The target is a ribosomal protein L14e domain-containing protein from Brassicaceae, possibly a single domain of it. Its site spans strands, loops and a short helical stretch, mixing charged and hydrophobic side chains.

Target sequence: MGFKRYVEIGRVALVNYGEDHGKLVVIVDVVDQNRALVDAPDMERIQMNFKRLSLTDIVIDINRVPKKKALIEAMEKAGECCVM

Starting antibody Fv: VH: QVQLKESGPGLVAPSQSLSITCTVSGFSITDRGVHWVRQPPGKGLEWLGVIFNGREPIYNSALMSRVSISKDNSKSQVFLKMKSLQTDDTAMYYCARLLQEIREDGDSGDYWGQGTSVTVSS VL: QAVVTQESALTTSPGETVTLTCRSSTGDVADALDANWVQEKPDHLFTGLIGGTTSRAPGVPARFSGSLIGDKAALTITGAQTEDEAIYFCALEDEDYYVFGGGTKLTVL

Backbone model:
Amino acid sequence: MGFKRYVEIGRVALVNYGEDHGKLVVIVDVVDQNRALVDAPDMERIQMNFKRLSLTDIVIDINRVPKKKALIEAMEKAGECCVM
Amino acid sequence: QVQLKESGPGLVAPSQSLSITCTVSGFSITDRGVHWVRQPPGKGLEWLGVIFNGREPIYNSALMSRVSISKDNSKSQVFLKMKSLQTDDTAMYYCARLLQEIREDGDSGDYWGQGTSVTVSS
Amino acid sequence: QAVVTQESALTTSPGETVTLTCRSSTGDVADALDANWVQEKPDHLFTGLIGGTTSRAPGVPARFSGSLIGDKAALTITGAQTEDEAIYFCALEDEDYYVFGGGTKLTVL
């Protein structure tokens, strides 16, 4: 039981379906039990059903619902810390 | 202003092929998928398929042997082709951008073309 | 292969609450499917009402709500108005694959 990935602020996820299929996004809020608010540098912020997401091991350090610039800065900082 | 407009042949003989063009303005077909839907007279809607940028189209499994969807990004056009038409393929044919996810910073609305009538008759 | 079933017709009165349902032949809507609701008015005027089963599209009146009731998706109109007379389609979506229902003709008298 020691390796579960959880939905949390800053969790990086892969989009499996739709127009954003194949993109990596960051969970910036939990809208309700079925939906997260997700964002990434080159896309619009979207409410997305959790069923469309595969959680990764990567969690970046952000506040809930950050401004886009703050999100981009946090992602860049995380990238310097971790190779790909 | 988002618009989709279908252009098709109107009347098609049985066993022939159908080609319909959807011309799109007000959004980029590289950013959003375009769906094809038909409505036979007096019946409900039947989804035909969708094309997203950079991916193979996804088709209604009942029709996939006869349906092909493609696009030309530079002309903002999406194409529906169907082969081996029969009289029960008579319908209104629509292209549409369908609501999937709610986008907080962008356009989240459904947009449907006016439709084009296709009658399959000898 | 899935068949999506809706009531063929419903009648309500102005001010009443009416619920339209949407059922899949292959399983519970709650477990694997997103339900979307679309309104058709004359002449082929389509308006998306609900996406993702519960999310009302921008600009859609608050009297429209989407939910799950048992194994079905539901569209509820709380306080129906005469302008709500229309045909309502649900579309069930799974992994970018869509199936539309036959539509419910709502009469408001």

All binding verdicts come from modelled complexes, so structures and outcomes are computed, not measured. Numbering is sequential along each chain. Antibody residues are marked heavy or light, and unmarked residues are the target's.

At the start, heavy CDR-H3 pairs its backbone with R45 and Q47. Heavy E101, light D34 and light E93 form salt bridges with R52, while heavy R32 and heavy R103 meet the acidic loop carrying E19 and D20. Each mutant is made from, and compared with, the baseline, the best design so far.

What does G to N at heavy position 54 do?

Prediction: The mutant ranks better and becomes the baseline. Neither residue at this CDR-H2 position touches the target steadily, so the effect may be indirect. Elsewhere, light L33 gains contacts with Y17, N49 and K51, while a few others lapse.

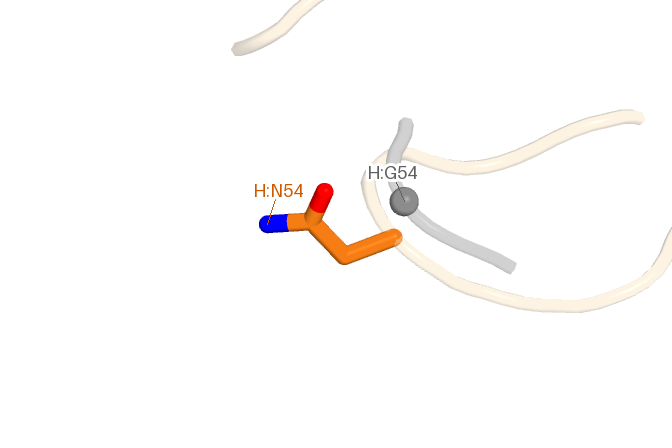
Heavy G to N at 54, old side chain gray and new orange, with no target residue (otherwise blue) near enough to draw. Dashes in these pictures mark polar contacts in a single prediction; the text counts only contacts that most of the models share.

What about R to L at heavy 32, R to H at heavy 55, A to V at light 30 and D to R at light 96?

Prediction: It ranks far worse, with no reliable placement on the target. Heavy R32 pairs with E19 in the baseline, while heavy R55 and light D96 hydrogen-bond to the G18 backbone, so the hold on that loop probably suffers.

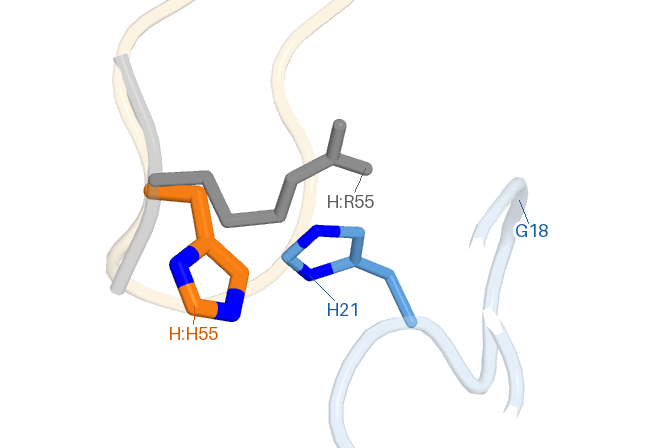
Heavy R to H at 55, laid onto the earlier pose, with G18 and H21.

How does R to N at heavy position 103 fare?

Prediction: This change alone is predicted to impair binding greatly, and the pose becomes uncertain. The arginine pairs with D20 and lies against I46. Short, neutral asparagine likely lacks both the reach and the charge.

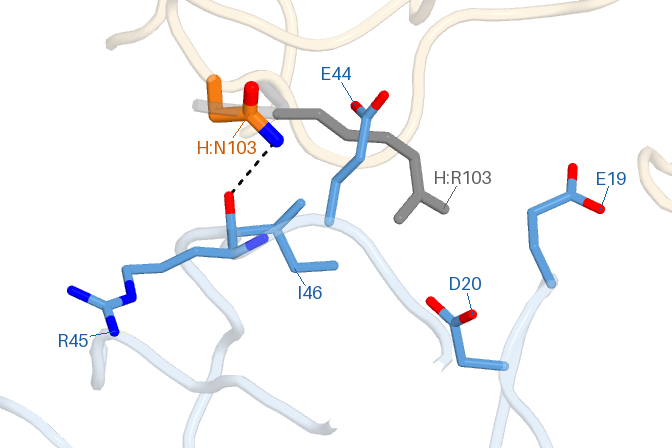
Heavy R to N at 103, with E19, D20, E44 and I46.

What follows from E to P at heavy 101, L to A at light 33, T to S at light 54 and D to E at light 96?

Prediction: The mutant ranks far lower and has no dependable pose. Proline cannot keep the salt bridge to R52 and may distort CDR-H3, while alanine offers less surface to Y17, K51 and R52. Either could contribute.

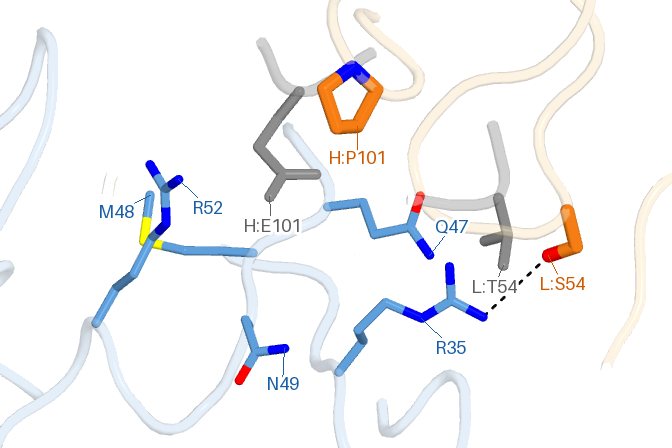
Heavy E to P at 101 and light T to S at 54, with R35 and R52.

What if R goes to I at heavy 32, F to D at heavy 52, L to Y at light 33 and E to L at light 93?

Prediction: Binding is predicted to diminish sharply, with no clear docking. Partners for E19 and R52 disappear, and an acid replaces the ring resting on G18 and E19, possibly repelling the latter.

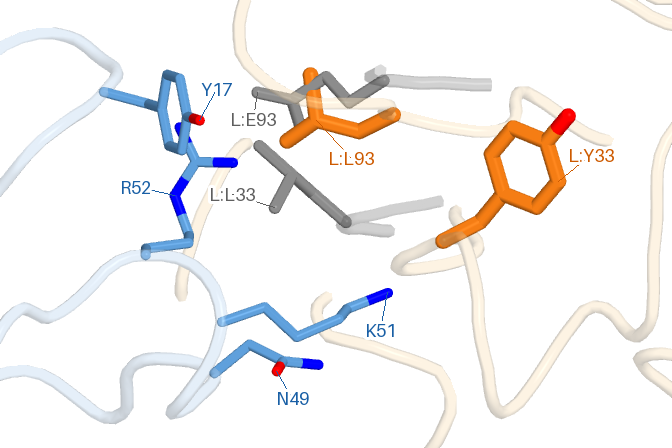
Light L to Y at 33 and E to L at 93, with Y17, K51 and R52.

How about R to L at heavy 55, D to L at light 34, E to G at light 95 and D to P at light 96?

Prediction: It ranks far worse, and its placement is unresolved. The replaced residues contact Y17, G18, H21 and R52, so several anchors may fail together.

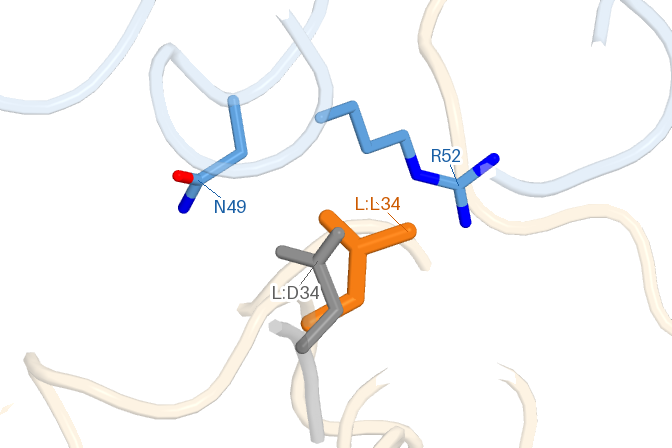
Light D to L at 34, with N49 and R52.

What comes of E to K at heavy 101, E to D at heavy 104 and E to T at light 95?

Prediction: The trio ranks lower. Heavy K101 lies against I46 and M48 but brings positive charge beside R52, plausibly turning attraction into repulsion. Heavy D104 also loses hold of R45.

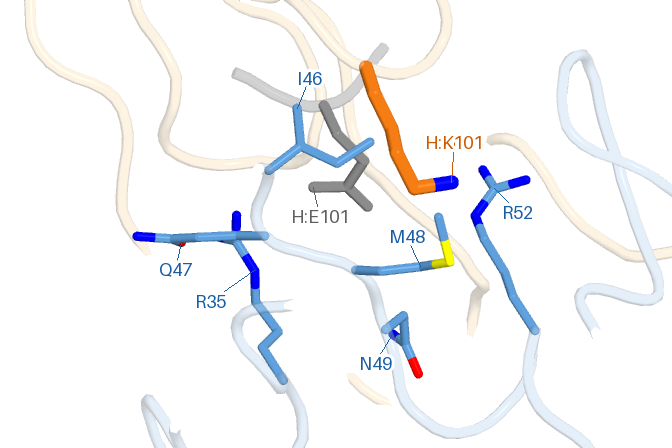
Heavy E to K at 101, with R35, I46, M48 and R52.

What does G to H at heavy position 33 do?

Prediction: It is predicted to impair binding severely, leaving no trustworthy pose. This CDR-H1 glycine hydrogen-bonds to E19 through its backbone, and a bulky ring may prevent so close an approach.

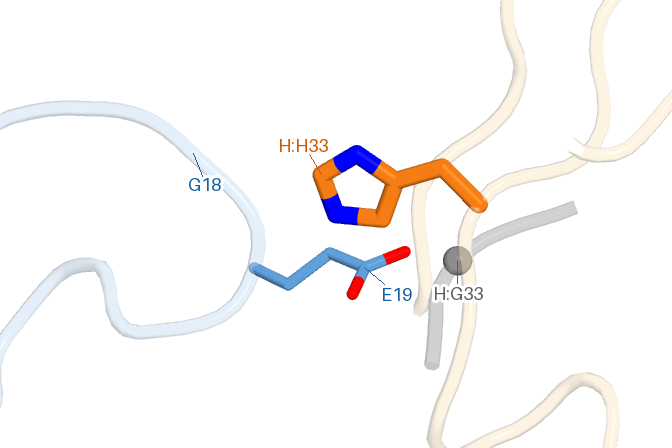
Heavy G to H at 33, with G18 and E19.

What about D to S at heavy 105, A to H at light 32 and D to E at light 96?

Prediction: These changes are predicted to boost binding and enter the baseline. Heavy S105 hydrogen-bonds to E44, where aspartate puts like charges together. Light H32 adds a backbone bond to K51, and light E96 keeps its bond to G18. Elsewhere, heavy E101 gains a salt bridge to R35. Relieved repulsion is a plausible cause, though no change is isolated.

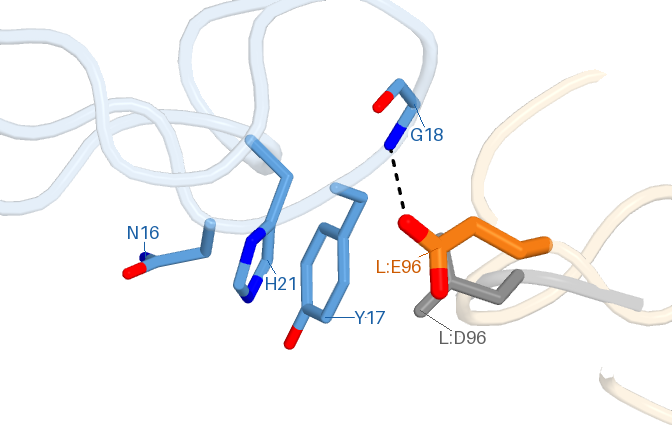
Light D to E at 96, with Y17, G18 and H21.

What happens with L to D at heavy 99, Q to N at heavy 100, H to G at light 32 and L to F at light 33?

Prediction: The mutant ranks higher, and all four changes carry forward. Heavy 100 trades its E19 contacts for a backbone bond to R35, against which heavy I102 now rests. Heavy R103 switches from D20 to E19. Yet heavy D99 sits near the like-charged E19 and both light positions loosen their contacts, so the gain is only partly explained.

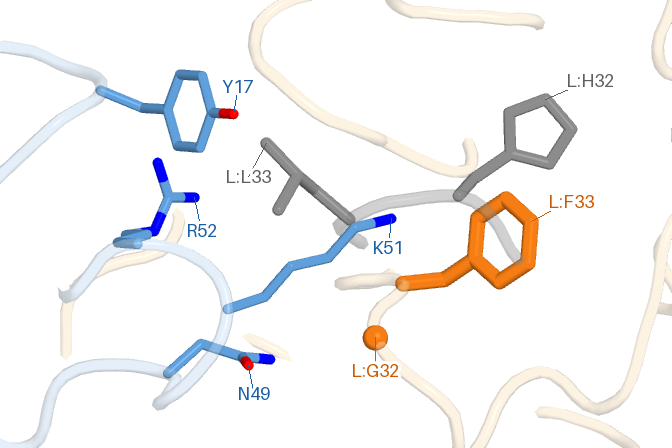
Light L to F at 33 and H to G at 32, with Y17, N49 and K51.

What if R becomes V at heavy 55, I becomes V at heavy 102, G becomes I at light 32 and D becomes I at light 34?

Prediction: It ranks far lower. Light I34 makes packing contacts but forfeits salt bridges to R35 and R52, and heavy V102 no longer reaches R35. Hydrophobic contact seems a poor substitute for charge pairing here.

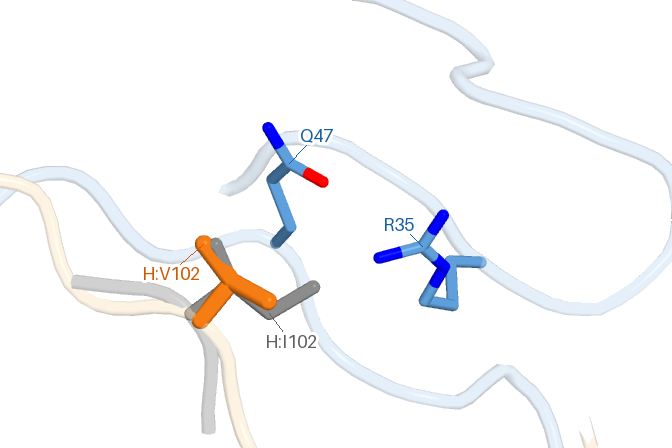
Heavy I to V at 102, with R35 and Q47.

How do I to L at heavy 29, D to S at heavy 31 and E to N at heavy 56 fare?

Prediction: Together they rank worse. None does more than graze the target, suggesting an indirect effect. The heavy R103 bridge to E19 and the light E95 hydrogen bond to Y17 both disappear.

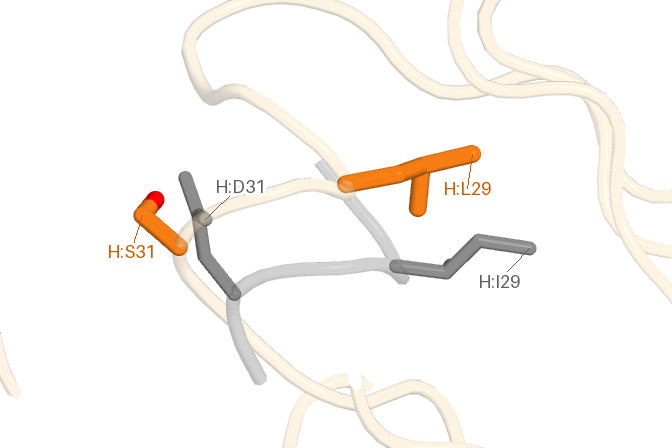
Heavy D to S at 31 and I to L at 29, with no target residue in range.

What of D to S at heavy 31, R to G at heavy 55 and P to K at heavy 57?

Prediction: This set is predicted to diminish binding. Heavy 55 loses its packing against H21, although heavy E56 gains a hydrogen bond there. Lost light-chain contacts with Y17 and K51 may also matter.

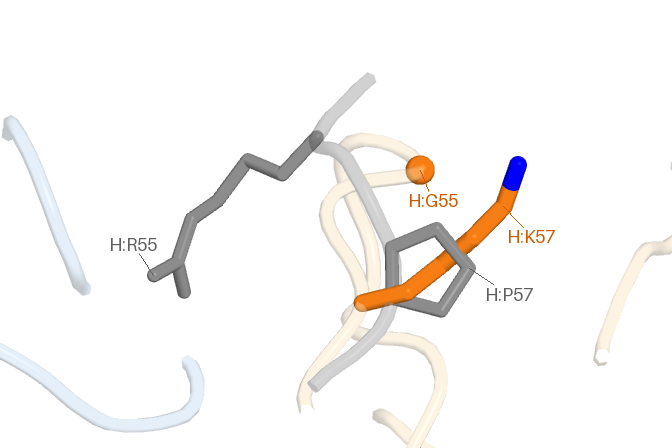
Heavy R to G at 55 and P to K at 57, with the old binder laid onto the new pose and no target residue in range.

What does F to W at heavy position 52 do?

Prediction: Tryptophan ranks lower. Both rings rest on G18 and E19, so the contacts do not explain the difference.

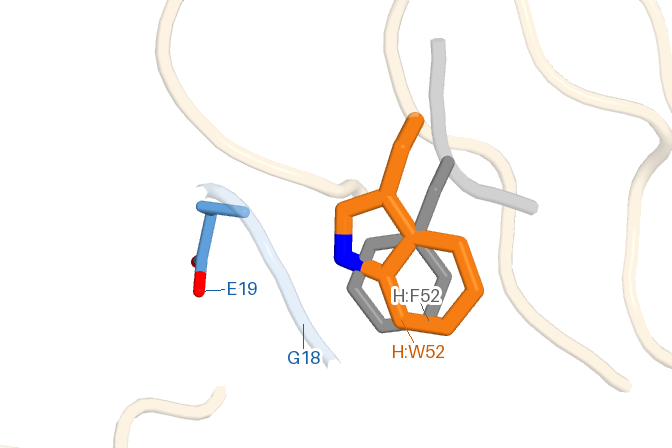
Heavy F to W at 52, with G18 and E19.

What results from E to F at heavy 101, E to D at heavy 104 and D to G at light 34?

Prediction: The combination is predicted to impair binding. Heavy F101 keeps the packing against I46, M48 and R52, and heavy D104 still holds R45. However, heavy 101 and light 34 both give up salt bridges to R35 and R52, the likeliest cost.

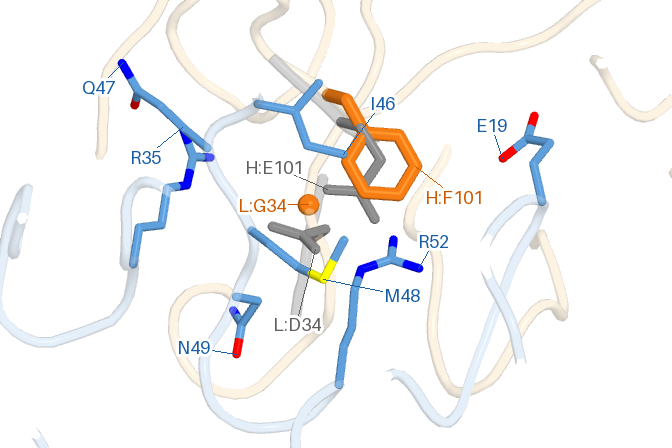
Heavy E to F at 101 and light D to G at 34, with R35, I46, M48 and R52.

How does I to D at heavy position 102 fare?

Prediction: It ranks far worse. Backbone pairing with Q47 survives, but packing against R35 goes, and neighbouring heavy E101 leaves I46 and M48. Even beside an arginine, this position appears to need hydrophobic bulk to seat the loop.

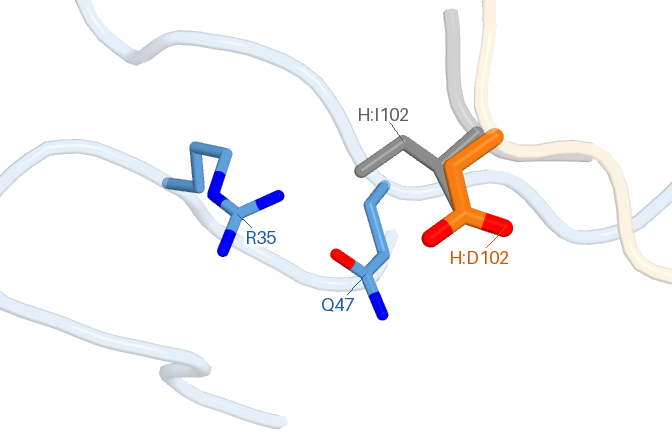
Heavy I to D at 102, with R35 and Q47.

What about E to T at heavy 101, R to N at heavy 103, G to S at light 32 and G to N at light 52?

Prediction: The mutant ranks far lower, with no credible pose. The heavy changes remove charged partners for R35, R52, E19 and E44. The change at heavy 103 is very costly alone on an earlier baseline and may suffice here.

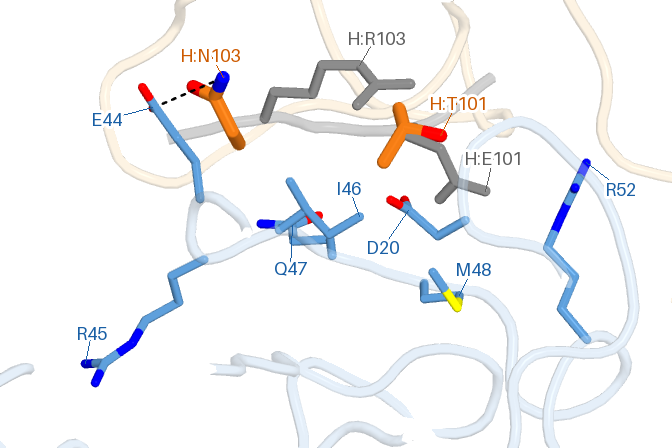
Heavy E to T at 101 and R to N at 103, with D20, E44, I46 and R52.

The best design carries heavy N54, D99, N100 and S105 with light G32, F33 and E96. It ranks far better than the start, and its interface is predicted with confidence.

Final sequence: VH: QVQLKESGPGLVAPSQSLSITCTVSGFSITDRGVHWVRQPPGKGLEWLGVIFNNREPIYNSALMSRVSISKDNSKSQVFLKMKSLQTDDTAMYYCARLDNEIRESGDSGDYWGQGTSVTVSS VL: QAVVTQESALTTSPGETVTLTCRSSTGDVADGFDANWVQEKPDHLFTGLIGGTTSRAPGVPARFSGSLIGDKAALTITGAQTEDEAIYFCALEDEEYYVFGGGTKLTVL

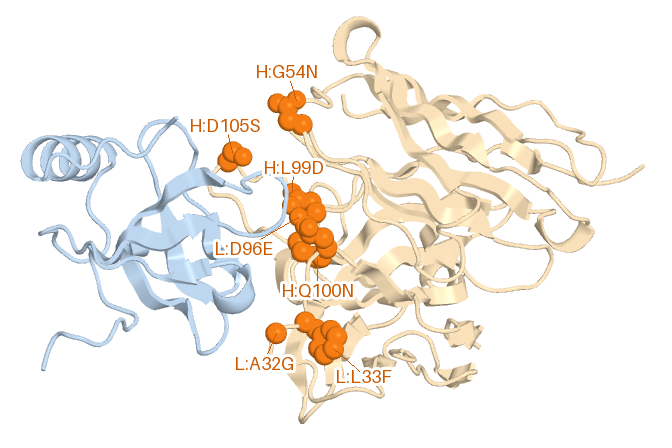
The final complex, target pale blue and binder pale orange, with side chains that differ from the start as orange spheres.

The predictions favor a CDR-H3 whose backbone pairs with R45 and Q47 and whose side chains match their neighbours. The clearest preferences, seen in single changes, are isoleucine at heavy 102 against R35 and arginine at heavy 103, which reaches E19 and E44. Beside G18 and E19, they favor glycine over histidine at heavy 33 and phenylalanine over tryptophan at heavy 52.

Grouped changes suggest, less firmly, acids at heavy 101, light 34 and light 93 for the basic patch of R35 and R52. They also point to a small, neutral hydrogen-bonding residue at heavy 105 beside E44, arginine at heavy 55 against H21, and glutamates at light 95 and 96 along Y17. For predicted binding, avoid positive or hydrophobic replacements for the acids facing R52, a short neutral residue at heavy 103, an acid at heavy 102, and added bulk at heavy 33 or 52.